# Fitting a minibinder to guanylate kinase

The starting design is a 67-residue helical minibinder that lays its N-terminal loop along a strand of its target, a guanylate kinase from an unclassified Candidatus Gracilibacteria. Every structure and outcome here comes from a model, so the effects are plausible predictions that nobody has measured.

Target sequence: MNKTIFILSGPAGVGKTTIWHKIEHRVPHIAKIITTTSRDIRPGEINGVDYHFLSRADFEAKITAGDFIEYATVHTNLYGSTFSELDRILSENKNPLYIIEPQGMVYIKPVLEEEGYQVKTIFLLPPSIDELKKRLSARGTETPEQYAIRLNTALQELEQKNFYDIQVLNDDLETAQNHLIKIFSDHV

Starting binder: MNLYIGPKIMIKLARKRLKDIKGNKPLYKEFKKYFKLYKKAVKAKDPKALEYNEKLFEIYAEWEKLQ

Co-folded model of the target and the binder:
């Protein structure tokens, strides 16, 4: 395994997915990991693009076989990422990108390293705590209690920044984009 | 947090980490206890497997600080 796996994290509200969507066409050697799910495909979704869709029985069989790196239940459906998906991307001579919350990185990095993968971790920082608070409150139909829980979670996630190889300040969106593109180019 | 680590991979990692901790008897004993609980919970499909997994990572992180 000669290509680096990138893990991109940051607190809820920092804009991890937004920044990826803005730069993905500029880094064609990077492929985001496609999540596997047990839920049914919906109209307009494409298997192998939006998700890898499996029956629940097939998903559970893959858990037993040891193919899942991690998985979770969301409502009644299973979601997870597989070593087979990592290996598919690597076989295409691309670098896999794992976008995940900071606590997930803590668990996943040592698992990947134990299996012999090279891993580079990137933490996306908000410009300030006040800016993070603004972003967390912007689309709220949330109660004050729900907001407080989300804010506390995000602050705890920020405390994990020093466990990452690289921190990227999301102060100026174009500057952050260029920084990520350089990282993805330099650590192939 | 609802995130499960793949059980086979987690067991493999935990075995290796138990060997790393071996020289610190209190942490080794605690890690071994939770590793047993984790394996039992995984076999039983008990959601406490999440709690035990978290504890295993916490014990190892404490050991790492002492290195």
């Amino acid at each position: 395994m000669n290509k680096t796996i990138f893990i991109l994290s940051g607190p809820a509200g920092v804009g991890k997915t937004t920044i990826w969507h803005k730069i993905e066409h500029r880094v064609p050697h990077i492929a985001k990991i496609i999540t596997t799910t047990s839920r049914d495909i919906r109209p307009g979704e494409i298997n192998g693009v939006d998700y890898h869709f499996l029956s629940r029985a097939d998903f559970e069989a893959k858990i037993t076989a040891g193919d899942f790196i991690e998985y979770a239940t969301v409502h009644t459906n299973l979601y997870g990422s597989t070593f087979s998906e990592l290996d598919r991307i690597l076989s295409e001579n691309k670098n896999p990108l794992y976008i995940i919350e900071p606590q997930g990185m803590v668990y996943i990095k040592p698992v990947l390293e134990e299996e012999g993968y090279q891993v580079k971790t990137i933490f996306l920082l908000p410009p300030s705590i006040d800016e993070l608070k603004k972003r967390l409150s912007a689309r709220g139909t949330e109660t004050p209690e729900q907001y407080a829980i989300r804010l506390n979670t995000a602050l705890q996630e920020l405390e994990q920044k020093n466990f990452y190889d690289i921190q990227v300040l999301n102060d100026d969106l174009e500057t952050a984009q260029n920084h990520l593109i350089k990282i993805f180019s330099d650590h192939v | 947090m609802n995130l499960y680590i793949g059980p086979k991979i987690m067991i493999k990692l935990a075995r290796k980490r138990l060997k790393d901790i071996k020289g610190n008897k209190p942490l080794y004993k605690e890690f071994k206890k939770y590793f047993k609980l984790y394996k039992k919970a995984v076999k039983a499909k008990d959601p406490k497997a999440l709690e035990y997994n978290e504890k295993l990572f916490e014990i190892y992180a404490e050991w790492e600080k002492l290195q």

In the binder's loop, Y4 and G6 form backbone hydrogen bonds with target Y71 and I69. L3 rests on target E70, M1 on target Q103 and Y107, and I5 on that same tyrosine, which F57 also reaches from binder helix 3.

Binder helix 1 extends the interface. P7 and K8 meet the target around I63 to G66, I9 lies against target F83, V111 and E115, and L13 against target E114. Binder K12 and K16 form salt bridges with target E115 and E114, respectively.

Each mutant carries one swap and is compared with the parent sequence, meaning the best design up to that point. Swaps are always in the binder.

## The strand edge and the face of helix 3

Binder Y4 pairs its backbone with target Y71 and also packs against that residue. What's the verdict on Y4M? Favourable: predicted binding improves, and the swap joins the parent sequence. Methionine keeps both the hydrogen bond and the packing, so the contacts alone don't explain the gain. A flexible chain may settle against Y71 more easily than a rigid ring, and the backbone bond needs no aromatic side chain.

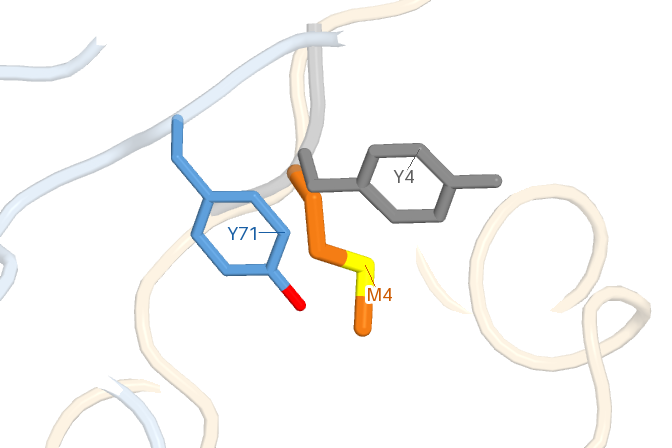
The Y4M swap beside target Y71, with the old side chain in gray, the new one in orange and target residues in blue. Throughout, dashed lines are the polar contacts of just the one model drawn; a bond that most other predictions lack is treated as absent in the text.

Binder F57, in helix 3, leans on target Y107. Does the F57L mutant lose affinity for the target? Yes, predicted affinity falls sharply, and the model finds no convincing way to dock the binder. Leucine is still hydrophobic, but it is shorter and has no flat face, so the ring probably supplies a fit that greasiness alone cannot.

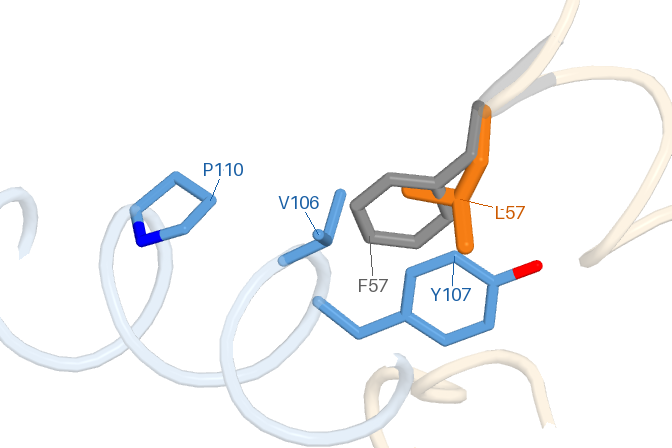
F57L laid onto the parent's pose, with target V106, Y107 and P110.

F57N puts a small polar amide at that same contact with target Y107. Would this mutant bind less well than the parent sequence? Yes, far less well in the prediction, and again its placement is unreliable. Asparagine gives up both the ring and the nonpolar bulk, which likely leaves little to cover the tyrosine. F57 stays.

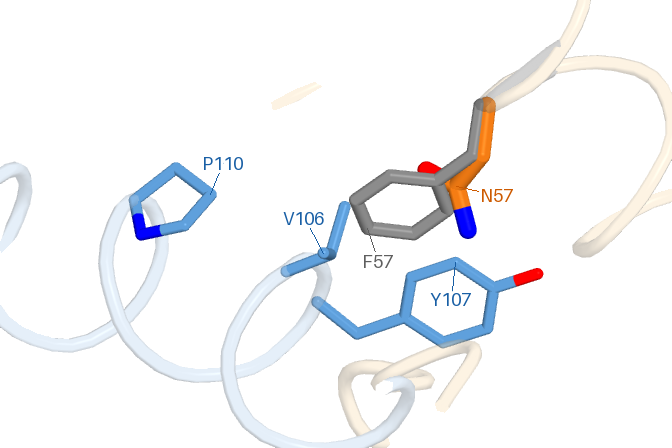
F57N superimposed on the parent's pose, near target V106, Y107 and P110.

## The N-terminal loop and the helices behind it

In the current parent, binder L3 sits against target E70, Y107 and I108. Does the L3M mutant still hold onto the target as well as before? Yes, about as well by the model's estimate. Methionine keeps those neighbours and also reaches target I100 and G104. The wider contact brings no clear benefit, perhaps because leucine already fills the space that matters, and L3 is retained.

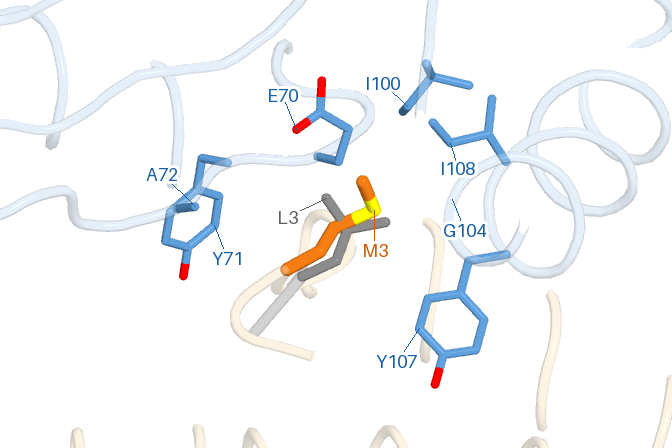
L3M among target E70, I100, G104, Y107 and I108.

Binder K33, in helix 2, has no lasting contact with the target. How does K33R fare? It is neutral, with computed binding essentially unchanged. Arginine also stays clear of the target, and trading one positive side chain for another away from the interface probably alters little. The parent keeps its lysine.

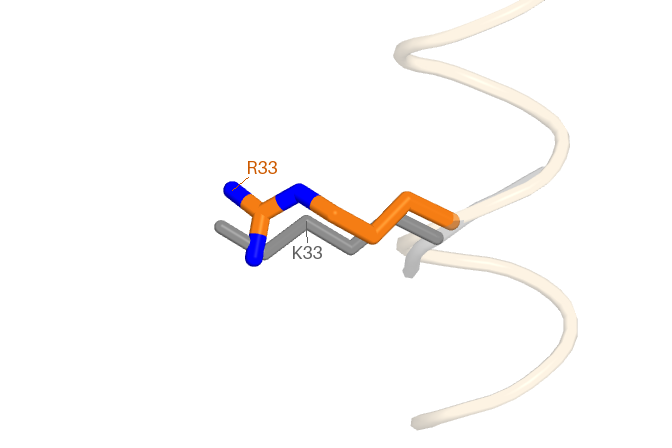
K33R, with no target residue near enough to draw.

F57W replaces the phenyl ring against target Y107 with a larger indole. Does this mutant lose affinity? Yes, the model expects a loss, though a milder one than with leucine or asparagine. Tryptophan stays on Y107 and adds target P110. An aromatic ring seems to preserve the docking, but the extra bulk may be awkward to accommodate in this parent, so the swap is dropped.

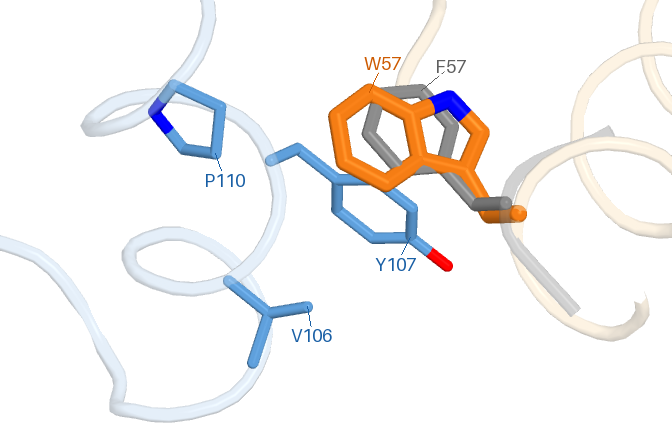
F57W beside target V106, Y107 and P110.

L3V shortens the binder side chain that lies on target E70, Y107 and I108. Would it bind less well than the parent sequence? Yes, it is predicted to bind less well. Valine only grazes target E70, Y71 and A72, and no longer packs on Y107 or I108. Leucine and methionine both reach the target's helix from the loop, so length is the likely requirement, and L3 remains.

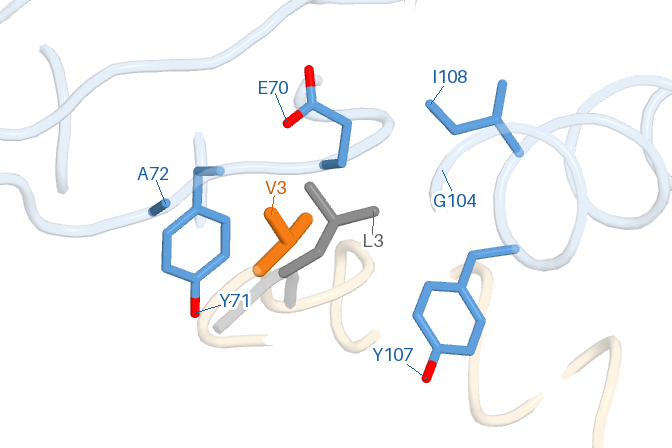
L3V with target E70, Y71, A72, Y107 and I108.

Binder N2 just brushes target Y71, A72 and T73. With N2F, is the target held as well as before? No, the modelled hold is weaker. Phenylalanine makes only glancing contact with Y71 and A72. It probably leaves a large nonpolar ring exposed where a polar amide is comfortable, and the parent keeps N2.

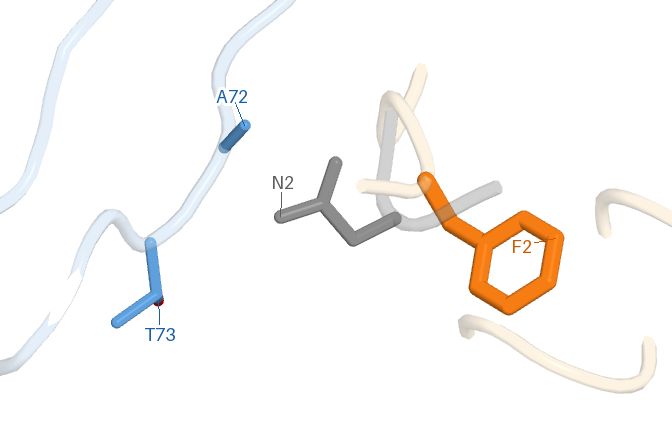
N2F next to target A72 and T73.

## Around target Y107 and along the paired backbone

Binder N53 lies one helical turn from F57 and makes no consistent target contact. What's the verdict on N53Q? Favourable: binding is computed to improve, and the parent sequence now carries both Y4M and N53Q. The longer glutamine lightly touches target Y107. So faint a contact may not be the whole explanation. Glutamine also suits a helix better than asparagine does, which could steady the segment that presents F57.

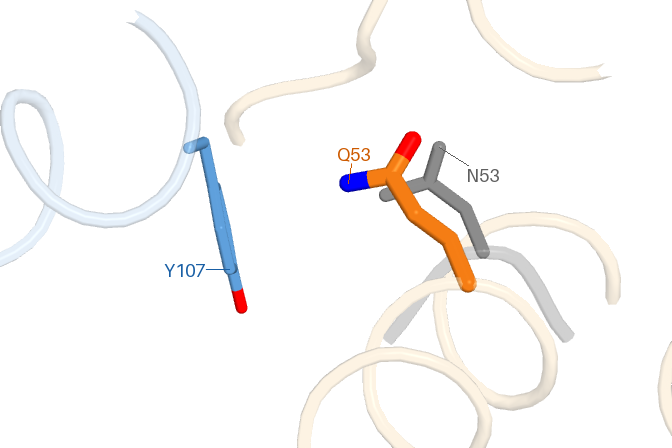
N53Q and target Y107.

Binder I5 nestles against target Y107 and V111, between the two loop residues that pair with the strand. Does I5Y lose affinity for the target? Yes, the predicted loss is large, and no dependable bound arrangement emerges. A long ring with a polar tip probably cannot fit the space that compact isoleucine occupies, and crowding here could disturb the backbone bonds on either side. I5 stays.

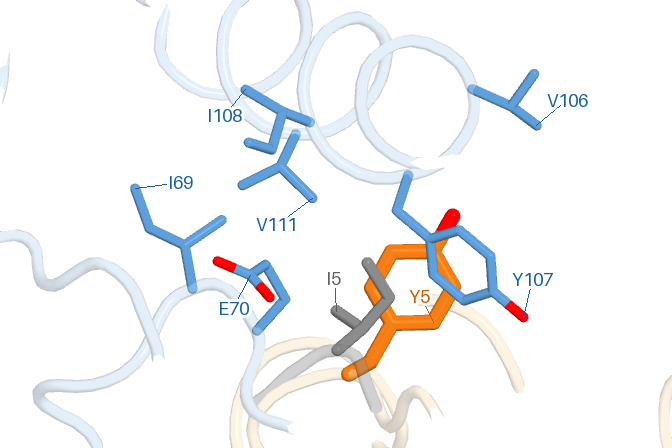
I5Y amid target I69, E70, V106, Y107, I108 and V111.

At the binder's tip, M1 now rests on target Q103. Would M1H bind less well than the parent sequence? No, it is expected to bind about as well. Histidine makes no persistent contact with the target, which suggests that the methionine's packing contributes little. With nothing gained, the swap is not carried forward.

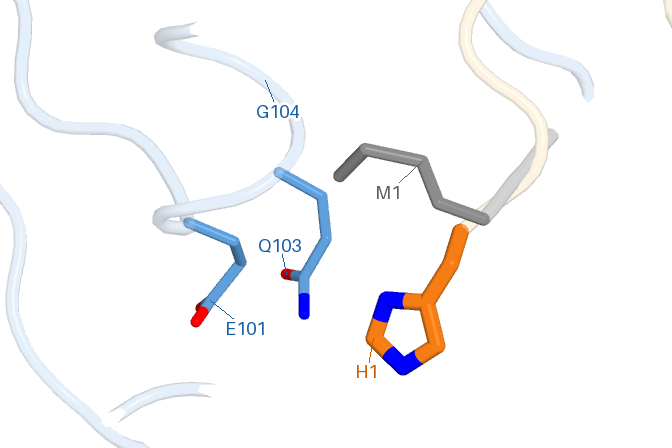
M1H near target E101, Q103 and G104.

Binder G6 hydrogen-bonds to the backbone of target I69 just before helix 1 begins. Does the G6V mutant grip the target as well as before? No, its predicted grip is much weaker. Valine packs on target F68, but the bond to I69 disappears. Binder P7 loses target I63 and K8 loses target G66, while F57 picks up target V106. Glycine probably allows a close approach or a backbone turn that a branched side chain prevents, so G6 is kept.

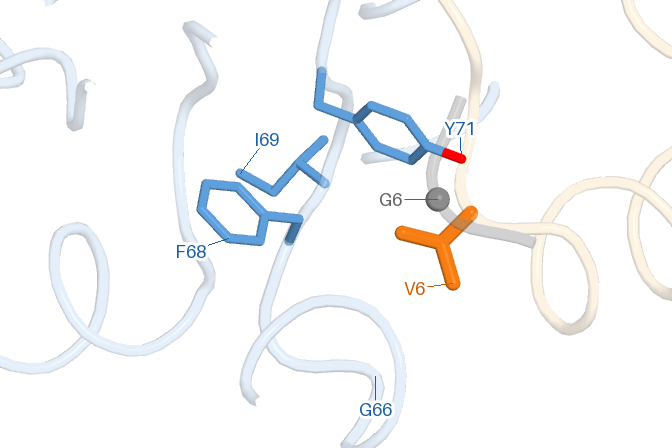
G6V with target G66, F68, I69 and Y71.

M1Y places a tyrosine where the binder's methionine meets target Q103. What does the model make of it? The swap is neutral, leaving predicted binding about the same. Tyrosine packs on target Q103, G104 and Y107 and hydrogen-bonds to the backbone of G104. Since neither losing nor adding contacts here matters much, the chain end may be too mobile to profit from them. M1 remains.

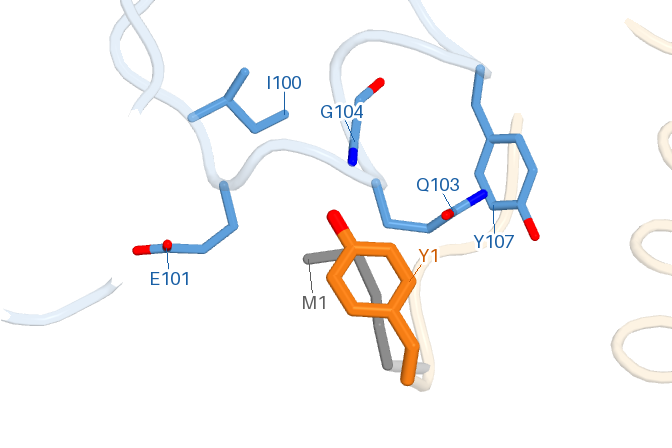
M1Y alongside target Q103, G104 and Y107.

Binder Q53 skims target Y107. Does Q53I cost affinity? Yes, a great deal in the prediction. Isoleucine does pack on Y107, so closer contact fails to account for the result. Its branch near the backbone may strain helix 3 or crowd the tyrosine, where glutamine is slim and flexible. The parent keeps Q53.

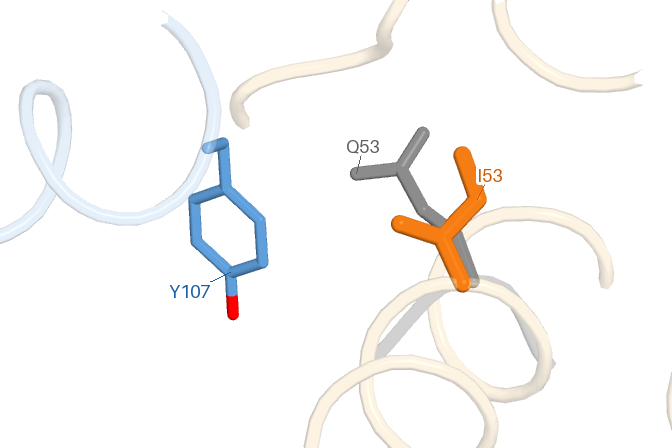
Q53I beside target Y107.

F57W comes up again, replacing the phenylalanine on target Y107, now with Q53 a turn away. Would it bind less well than this parent sequence? No, this time it is modelled to bind about as well. Tryptophan again covers target Y107 and P110, while binder L13 shifts from P110 to target E114. Q53 is the only difference from the earlier tryptophan mutant and may make the larger ring easier to accept, though variation between predictions could also be responsible. F57 stays.

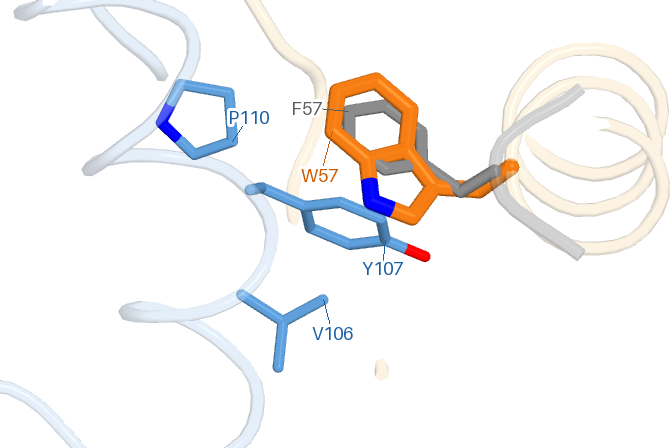
F57W in the Q53 parent, with target V106, Y107 and P110.

## What this target wants

The best design carries Y4M and N53Q. It is predicted to bind far better than the starting design, and the model is confident of its interface.

Final binder: MNLMIGPKIMIKLARKRLKDIKGNKPLYKEFKKYFKLYKKAVKAKDPKALEYQEKLFEIYAEWEKLQ

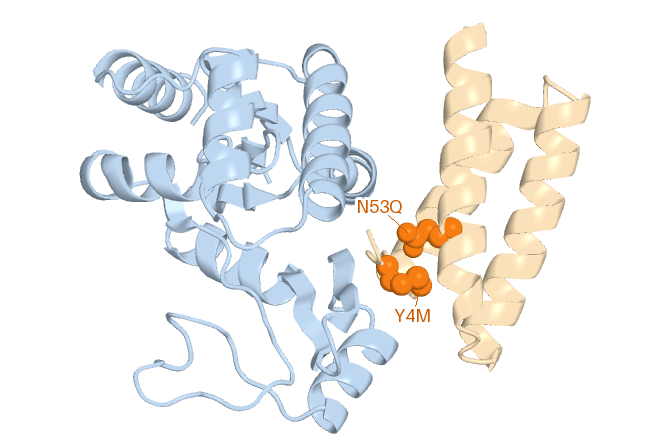
The whole final complex, with the target in pale blue, the binder in pale orange and the side chains changed from the start as orange spheres.

The predictions favour a binder loop that pairs its backbone with target I69 and Y71, with glycine at position 6 and methionine over tyrosine at position 4. Around target Y107, they favour a nonpolar side chain with the reach of leucine or methionine at position 3, compact isoleucine at 5, glutamine at 53 and an aromatic ring at 57. Phenylalanine is the safer ring, since tryptophan at best matches it.

In helix 1, binder I9 covers target F83 and V111, and K12 and K16 pair with target E115 and E114. These contacts persist in the final model, although no swap tests them. Position 1 appears tolerant, and position 33 accepts either lysine or arginine.

The model disfavours valine at 3 or 6, phenylalanine at 2, tyrosine at 5, isoleucine at 53, and leucine or asparagine at 57. Added contacts are an unreliable guide on this surface, where the predictions favour side chains that fit around target Y107 and leave the backbone pairing intact.